Substitutions in a nanobody directed at a GFA family protein

The starting design is a 116-residue nanobody, modelled with its three binding loops (CDR1, CDR2 and CDR3) against a GFA family protein from Gammaproteobacteria. All structures and binding changes described here are computational predictions, not experimental observations. Residues are numbered sequentially along each chain, not by an antibody scheme.

Target sequence: MIEIPFEGGCRCQAIRYRCSAAPFVAYTCHCLECQRITSSAFATCIHVPVESFAVITGSPNANERISDSGNRLTTSFCGACGSALFVDNSARTRMRTVMVGTIDRAQDIEVSAHIWTSRRLPWSCCPRIIGFSRKGVTGDRIMHMTQLDLRAKLAFFTPSRPNPLVRSATVA

Starting nanobody sequence: QVQLVESGGGLVRTGGSLRLSCAASGSDFGFAEFKWYRQAPGLQREWIATIDRNFPTEYASSVEGRFTGSRENEETVYLYLNNLEPEDTAVYYCEVVLLFDDGRYWGQGTQVTVSS

Structure prediction before any mutation:
């Protein structure tokens, strides 16, 4: 459970933000767009009230796209280091989507749903969740991944088979 | 498949009241945001209310104080239309925006006709 207020920032810390409200929801999204935006298997996101969220250091750059449904999606990112920080959706103007990887205490976020898992990369494991959707909103059957062992948890960012793939060199 | 069905429209005299309902099916609506719009003949579709579990219901200024939105459960919302006037004559639409989908889902609409 994350303490309020919480802060975060981009990789280089040129952009910093603060949020004074608890997240409404925390989830992973495995859709193709989220894979591209993050250059990863999925994005991890929270929703917060826009009025509780403030950029307190720096000014992010923005990139806008129009979704297939006509919604304006604006990704705010650091121009210096490239980190995506938050996304605004014209369909839900009172909420802001925050990229969990930019939160200082991301470990305190409790993920409650995984969405677009029909697009999940086959080597990516999903943790056990309460709400699981094959498509975002399409009413596809919720799939519950019920059994995670230590290797499955450790393989979350590694190949699905236990092997000597080393998590050696970290940049930090 | 997400489906929305609006109902409760009809013919009513000036000063009358109606209750519109919107029933959603085919998904998880626990985090859904419901919106009401209306479209009078020859005009653009007008937003009138937004119903969300995490925020107070919002209303367009044209209907504030006369219309009340409420949510019965995760799948059903109402719009109470009070003190109706002829300019409220329109087809009323429900829209749902789901947490997990970039799709916009609309019902077929329900006709409200306010006579003098």
């Amino acid at each position: 459970m994350i303490e309020i207020p919480f802060e975060g920032g981009c990789r280089c810390q040129a952009i910093r933000y603060r949020c004074s409200a608890a997240p409404f929801v925390a989830y992973t999204c495995h859709c193709l767009e989220c894979q591209r935006i993050t250059s990863s298997a999925f994005a991890t996101c929270i929703h917060v009230p826009v009025e509780s969220f403030a950029v307190i250091t720096g000014s992010p750059n923005a990139n806008e796209r129009i979704s297939d449904s006509g919604n304006r999606l604006t990704t705010s990112f650091c121009g210096a280091c490239g980190s995506a920080l938050f996304v605004d959706n014209s369909a839900r103007t009172r909420m802001r989507t925050v990229m969990v990887g930019t939160i200082d205490r991301a470990q305190d976020i409790e993920v409650s749903a995984h969405i677009w898992t029909s697009r999940r990369l086959p080597w990516s494991c999903c943790p056990r969740i309460i709400g699981f959707s094959r498509k975002g909103v399409t009413g596809d059957r919720i799939m519950h991944m019920t059994q995670l062992d230590l290797r499955a948890k450790l393989a979350f960012f590694t190949p699905s088979r236990p092997n000597p793939l080393v998590r050696s060199a970290t940049v930090a | 498949q997400v489906q929305l069905v609006e109902s409760g429209g009809g013919l009513v005299r000036t000063g009358g009241s109606l209750r519109l309902s919107c029933a959603a099916s085919g998904s998880d609506f626990g985090f859904a945001e419901f919106k009401w719009y209306r479209q009078a003949p020859g005009l653009q579709r007008e937003w009138i209310a937004t119903i969300d579990r995490n925020f107070p219901t919002e209303y367009a200024s044209s209907v504030e104080g006369r219309f009340t939105g409420s949510r019965e459960n995760e799948e059903t919302v109402y719009l109470y239309l009070n003190n109706l006037e002829p300019e409220d004559t329109a087809v009323y639409y429900c829209e749902v925006v789901l947490l997990f989908d970039d799709g916009r889902y609309w019902g077929q609409g329900t006709q409200v006709t306010v006579s003098s």

In CDR1, Phe31 rests on target Val25, and Glu33 forms a salt bridge with target Arg94. CDR2 sets Phe55 among target Phe24, Pro49, Arg94 and Met95, while Glu58 also pairs with Arg94. In CDR3, Leu99 lies against target Val25 and His47, Phe100 meets target Tyr27 and Ile115, and the Asp102 backbone hydrogen-bonds to target Ser69 and Asn71. Each step modifies the current lead, the best design so far, and is judged against it.

Step 1 makes p.Phe31Asn in CDR1 and p.Leu99Gln in CDR3, and the variant is expected to be a stronger binder. As the pose shifts, Asn31 gives up the phenylalanine's contact with target Val25 and forms a backbone hydrogen bond to target Arg92. Gln99 keeps Val25 but leaves target His47. Binder Asp102 gains hydrogen bonds to target Ser69 and Asn89, so the benefit may lie partly in how the whole nanobody settles. Both substitutions enter the current lead.

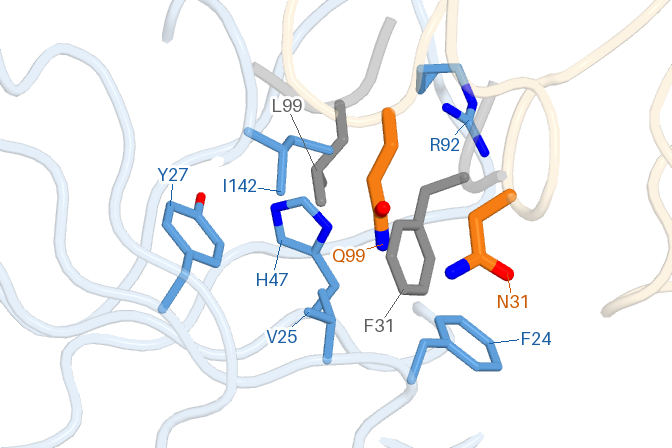
The p.Phe31Asn and p.Leu99Gln sites near target Val25, His47 and Arg92, with old side chains gray, new ones orange and target residues blue. Each close-up shows one of several predicted models, with close polar atoms joined by dashes; the discussion ignores those that don't recur across predictions.

Step 2 combines p.Glu33Asp in CDR1 with p.Gln99Ile and p.Asp101Arg in CDR3; it underperforms badly in silico. The model finds no reliable placement, so only the old contacts offer clues. Glu33 now pairs with target Arg92, which a shorter aspartate might not reach. Isoleucine adds branching beside target Val25, and arginine reverses a charge that only grazes target Ser69. The current lead stays.

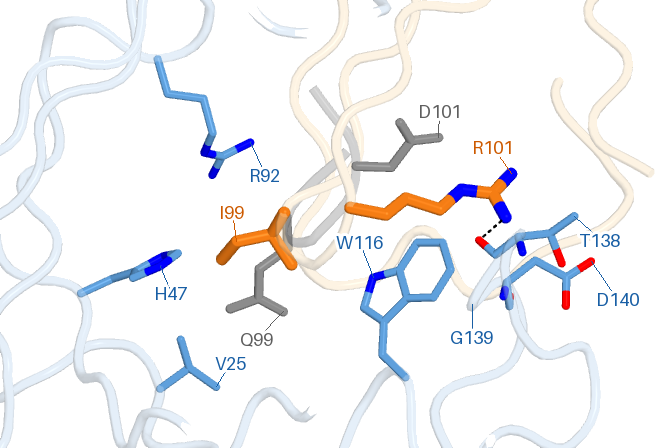
The p.Asp101Arg and p.Gln99Ile sites, with target Val25, His47, Arg92 and Asp140.

Step 3, p.Asp52Glu in CDR2 with p.Asp102Gln in CDR3, is expected to give a much weaker binder. Its position on the target is uncertain. In the current lead, Asp52 pairs with target Arg92, and Asp102 hydrogen-bonds to target Ser67, Ser69, Asn71 and Asn89. Both replacements are longer and glutamine is uncharged, so either could upset these polar contacts.

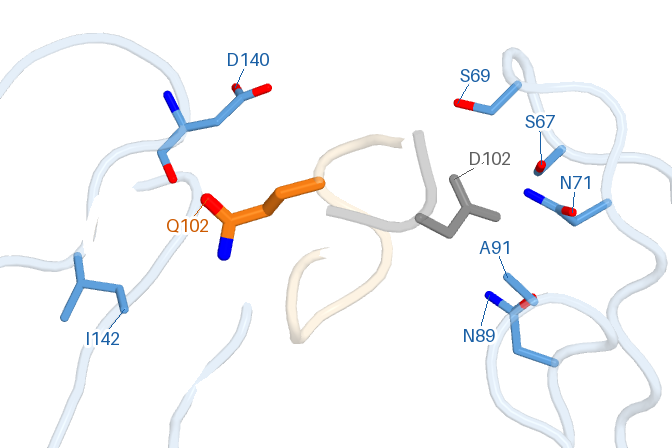
The p.Asp102Gln variant overlaid on the earlier pose, with target Ser67, Ser69, Asn71 and Asn89.

Step 4 introduces p.Asp28Tyr and p.Ala32Gly in CDR1 and p.Phe55Tyr in CDR2, and the design falls far behind in silico. No dependable complex emerges. Asp28 has no lasting target contact and Ala32 only brushes target Arg92, whereas Phe55 lies against target Phe24, Pro49 and Arg94. An added hydroxyl may fit poorly there, though glycine could also loosen CDR1.

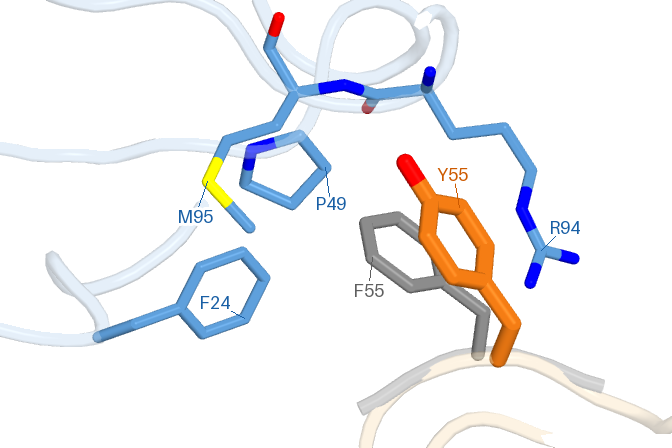
The p.Phe55Tyr variant superimposed on the earlier pose, beside target Phe24, Pro49, Arg94 and Met95.

With p.Ala32Val, p.Phe55Arg and p.Phe100Glu, step 5 is predicted to bind far more weakly. The model cannot settle on a pose. Besides enlarging residue 32, the step turns two aromatic contacts into charges. Arg55 would approach the like-charged target Arg94, and Glu100 would face the largely nonpolar surface that Phe100 covers, including target Val25, Tyr27, Ala113 and Ile115. Shielding a charge from water without a partner is usually costly.

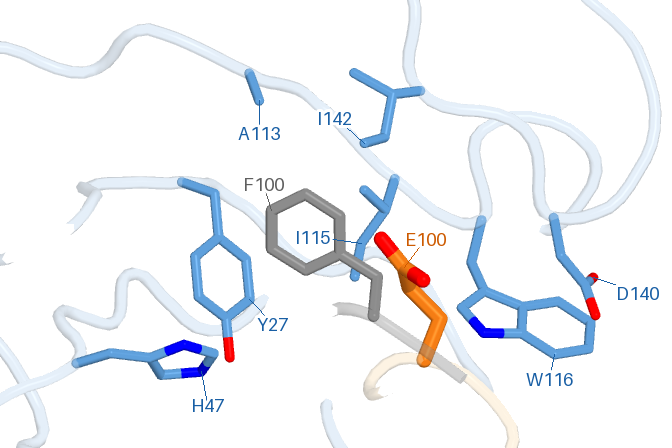
The p.Phe100Glu variant placed on the earlier pose, with target Tyr27, His47, Ala113 and Ile115.

Step 6 pairs p.Phe100Trp with p.Asp102Asn in CDR3, and it underperforms by a wide margin in silico. Although both substitutions look conservative, the docking becomes unreliable. Tryptophan may be too large for the space by target Tyr27 and Ile115. Asparagine keeps aspartate's size but swaps an accepting oxygen for a donor group, which may mismatch target Ser69, Asn71 and Asn89.

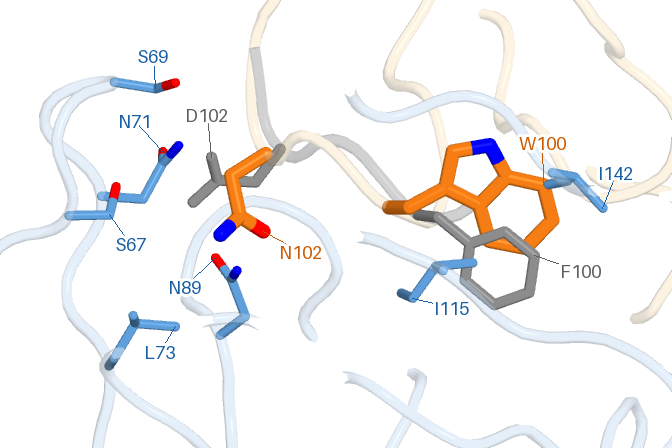
The p.Phe100Trp and p.Asp102Asn variant on the earlier pose, with target Ser69, Asn71, Asn89 and Ile115.

In step 7, p.Asp28Glu, p.Phe55Ile and p.Gly103Asn, one in each loop, yield a much weaker predicted binder. There is no trustworthy pose. Isoleucine stays hydrophobic but lacks the flat ring that meets target Phe24 and Pro49. Gly103 only skims target Ser69, yet its flexibility may help shape CDR3, so the loss cannot be assigned to position 55 alone.

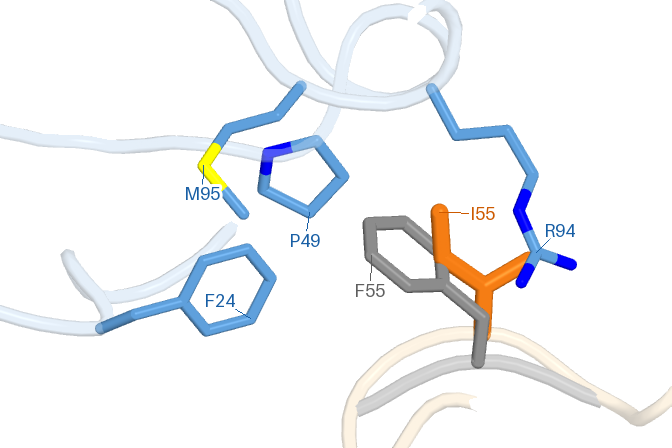
The p.Phe55Ile variant overlaid on the earlier pose, among target Phe24, Pro49, Arg94 and Met95.

Step 8 makes p.Phe55Trp in CDR2 and p.Leu98Phe in CDR3, and the variant does far worse in silico. Its binding mode is unresolved. The larger indole may crowd target Phe24 and Pro49. Leu98 bonds to target Arg92 through its backbone, so a bulkier side chain there would presumably act by disturbing the loop.

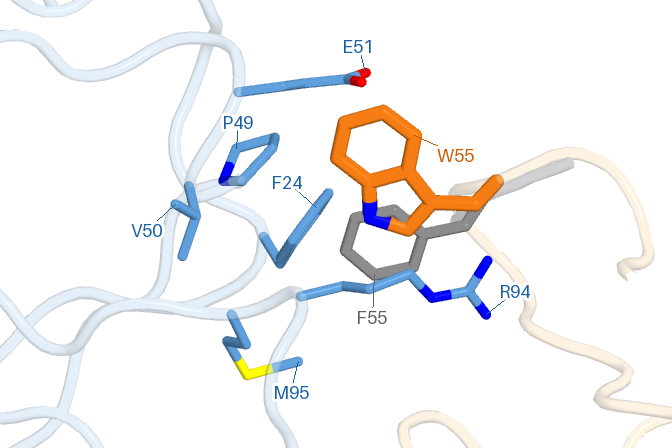
The p.Phe55Trp variant set onto the earlier pose, near target Phe24, Pro49, Glu51 and Arg94.

Step 9 alters CDR2 with p.Phe55Asn and p.Pro56Glu, and a much weaker binder is expected. The model offers no convincing complex. Asparagine would cover less of target Phe24 and Pro49 than the ring does. Glutamate might seem a natural partner for target Arg94, but Pro56 already bonds to it through the backbone, and proline's rigidity may hold that bond in place.

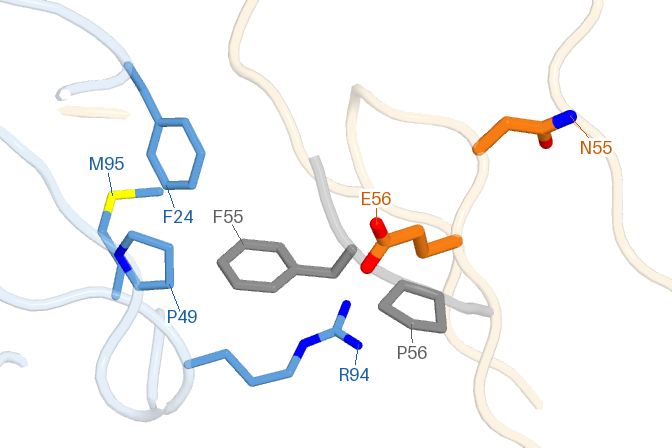
The p.Phe55Asn and p.Pro56Glu variant on the earlier pose, with target Phe24, Pro49, Arg94 and Met95.

The substitutions in step 10 are p.Thr50Glu in CDR2 and p.Leu98Ser in CDR3, which together underperform severely in silico. Placement is again doubtful. Thr50 has only a glancing contact with target Arg94, and serine could in principle keep Leu98's backbone bond to target Arg92. The old contacts therefore do not explain the loss.

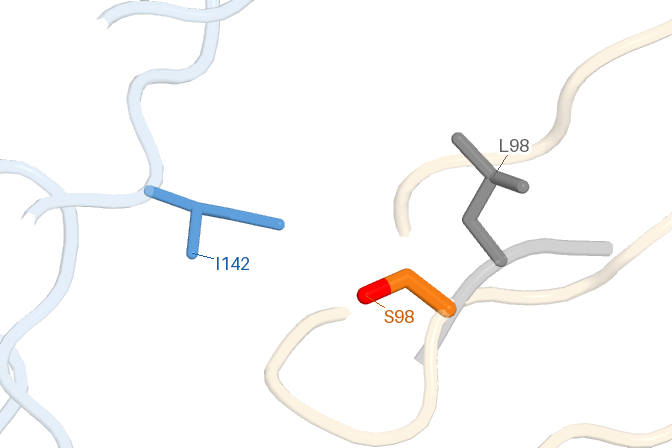
The p.Leu98Ser site, shown with target Ile142.

Step 11 brings together p.Asp28Thr, p.Ala32Leu and p.Phe55Leu, and is expected to be a far weaker binder. Here there is a pose, though a shifted one. Leu55 retains target Phe24, Pro49 and Arg94, Leu32 reaches target Arg92 and Met95, and Thr28 grazes target Val137 and Thr138. However, binder Asn31 and Asp52 lose their bonds to Arg92, which may outweigh the added packing. The current lead is still the design from step 1.

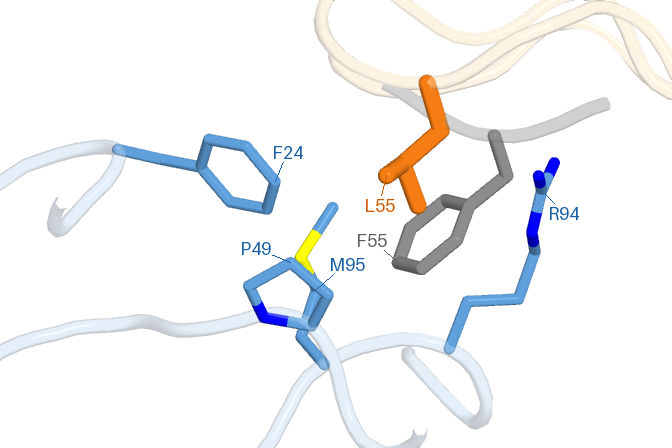
The p.Phe55Leu site among target Phe24, Pro49, Arg94 and Met95.

Step 12 makes p.Phe29Leu in CDR1 and p.Asp52Leu in CDR2, and the variant outperforms the current lead in silico. Residue 29 has no stable target contact before or after. Residue 52 trades its salt bridge with target Arg92 for packing against target Phe24, Pro49, Arg94 and Met95. Covering this mostly hydrophobic patch plausibly repays the lost ion pair, although the substitutions are not tested separately. The pose shifts, and binder Asn31 now hydrogen-bonds to the backbone of target Phe24. Both substitutions are carried forward.

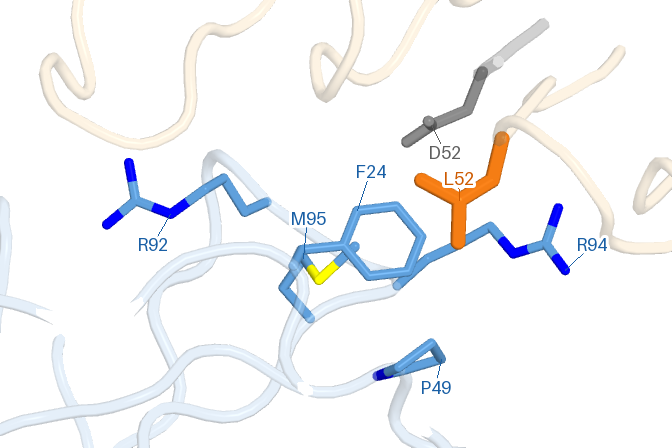
The p.Asp52Leu site, with target Phe24, Pro49, Arg92, Arg94 and Met95.

Step 13 applies p.Asn31Gln, p.Leu52Asp and p.Leu98Gly, and predicted binding is much weaker. The nanobody adopts a different pose. Asp52 regains target Arg92 but abandons the hydrophobic patch, consistent with the reading of step 12. Gln31 moves from target Phe24 to Val25 and Tyr27, and the backbone bond of residue 98 switches from target Arg92 to Asn89. The current lead is retained.

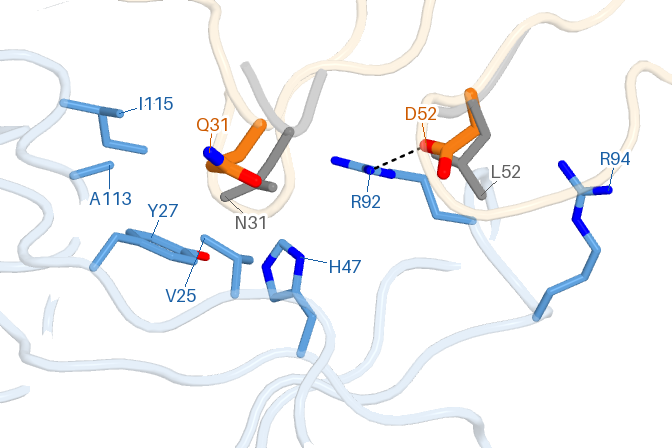
The p.Asn31Gln and p.Leu52Asp sites, with the old binder overlaid on the new pose near target Val25, Tyr27, Arg92 and Arg94.

In step 14, p.Asn31Tyr and p.Gln99Phe leave the design far behind in silico. Tyr31 lies against target Phe24 and Val25, and Phe99 spreads over target Val25, Tyr27, His47, Ile115 and Val137. The price is Asn31's hydrogen bond to the target backbone and one that Gln99 now makes to target His47. As the pose shifts, binder Glu33 also loses its bonds to the backbone of target Thr93 and Arg94. The extra aromatic surface apparently fails to compensate.

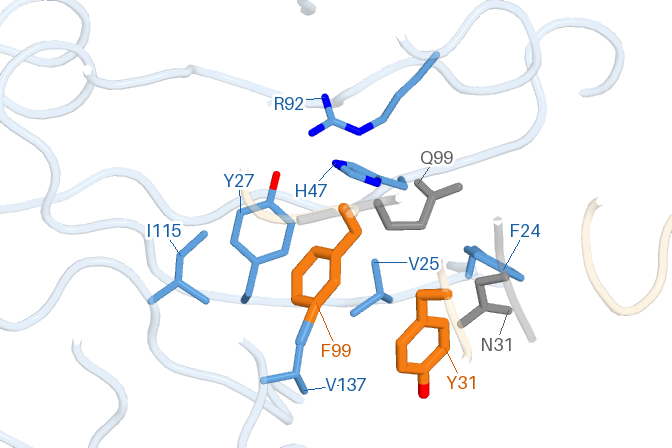
The p.Asn31Tyr and p.Gln99Phe sites, with target Phe24, Val25, Tyr27 and His47.

Step 15 combines p.Thr57Pro in CDR2 with p.Gln99Leu in CDR3, and is expected to produce a much weaker binder. Leu99 keeps target Val25 and Met95 and gains a backbone bond to target Arg92, but its side chain cannot hydrogen-bond to target His47. Pro57, like the threonine, only brushes target Arg94. Binder Leu52 loses target Pro49 and Met95, so proline may also be distorting CDR2.

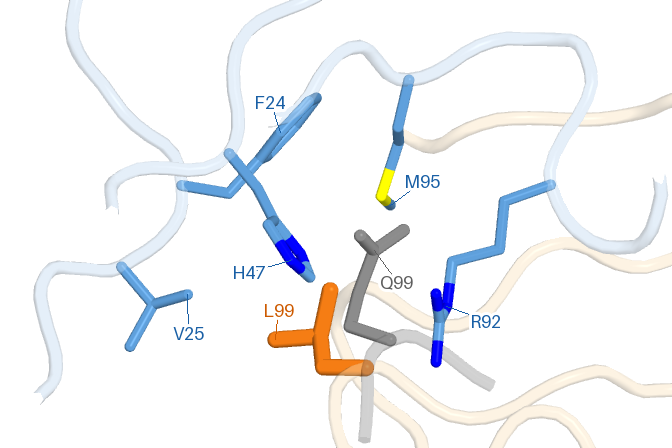
The p.Gln99Leu site beside target Phe24, Val25, His47 and Met95.

Step 16 introduces p.Asp28Asn and p.Lys35Asn in CDR1 and p.Glu58Ile in CDR2, and it outperforms the current lead in silico. Glu58 pairs with target Arg94 but also sits near the like-charged target Glu51. Ile58 instead nestles against target Pro49 and Glu51, probably relieving that repulsion. Residue 28 still makes no steady contact, and Asn35 gives up lysine's hydrogen bond to the backbone of target Ala91. In the shifted pose, framework Trp47 meets target Arg94, while binder Asn31 loses its bond to target Phe24. All three substitutions are kept, their separate contributions unknown.

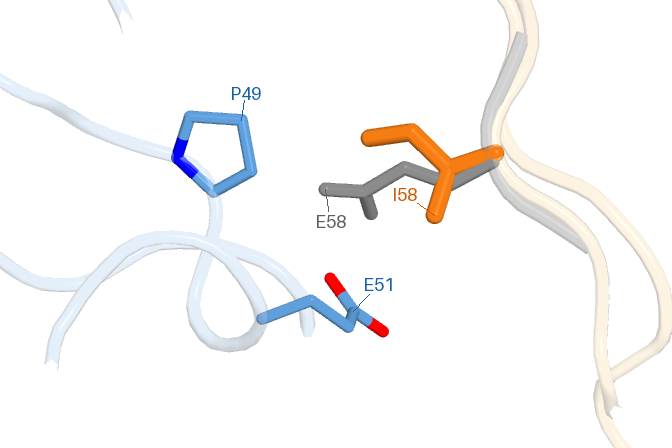
The p.Glu58Ile site by target Pro49 and Glu51, with the old binder overlaid on the new pose.

Step 17 makes p.Asp102Tyr and p.Arg104Tyr in CDR3, and the variant underperforms heavily in silico. No credible pose is found. In the current lead, Asp102 hydrogen-bonds to target Ser69, Asn71 and Asn89 and pairs with target Arg92, while Arg104 bonds to the backbone of target Ser90. Bulky, neutral rings are unlikely to reproduce this network, and neither is adopted.

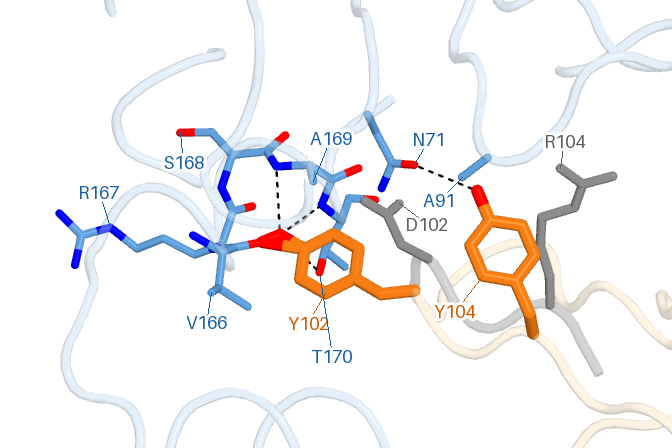
The p.Asp102Tyr and p.Arg104Tyr sites, with target Asn71, Ala91 and Arg167.

The best design is thus the product of step 16, carrying p.Asp28Asn, p.Phe29Leu, p.Phe31Asn, p.Lys35Asn, p.Asp52Leu, p.Glu58Ile and p.Leu99Gln. It is expected to be a much stronger binder than the starting nanobody, and its interface is modelled with confidence.

Final nanobody sequence: QVQLVESGGGLVRTGGSLRLSCAASGSNLGNAEFNWYRQAPGLQREWIATILRNFPTIYASSVEGRFTGSRENEETVYLYLNNLEPEDTAVYYCEVVLQFDDGRYWGQGTQVTVSS

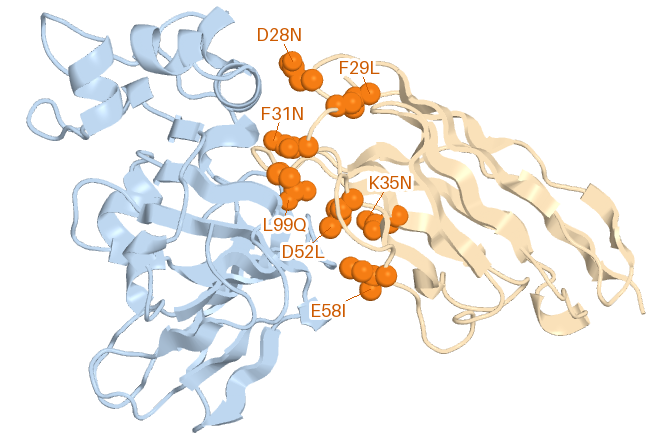
The final complex, with the target pale blue, the binder pale orange and side chains that differ from the start as orange spheres.

The predictions favor hydrophobic CDR2 side chains over the patch formed by target Phe24, Pro49 and Met95: leucine at binder position 52, phenylalanine at 55, and isoleucine at 58, where an acid would approach target Glu51. In CDR3 they favor phenylalanine at 100 against target Val25, Tyr27, Ala113 and Ile115, and glutamine at 99, which can both pack and hydrogen-bond to target His47. The polar anchor is a short acid at 102, facing target Ser69, Asn71, Asn89 and Arg92, supported by binder Arg104 and by backbone bonds from binder residues 98 and 101 to Arg92. In CDR1, the small amide Asn31 is preferred beside target Val25.

The predictions discourage replacing binder Phe55, Leu98, Phe100 or Asp102, even conservatively, adding aromatic bulk at 31 and 99, or restoring a salt bridge at 52 at the expense of hydrophobic cover. Because every step changes several residues, these preferences rest on combinations and are not isolated effects.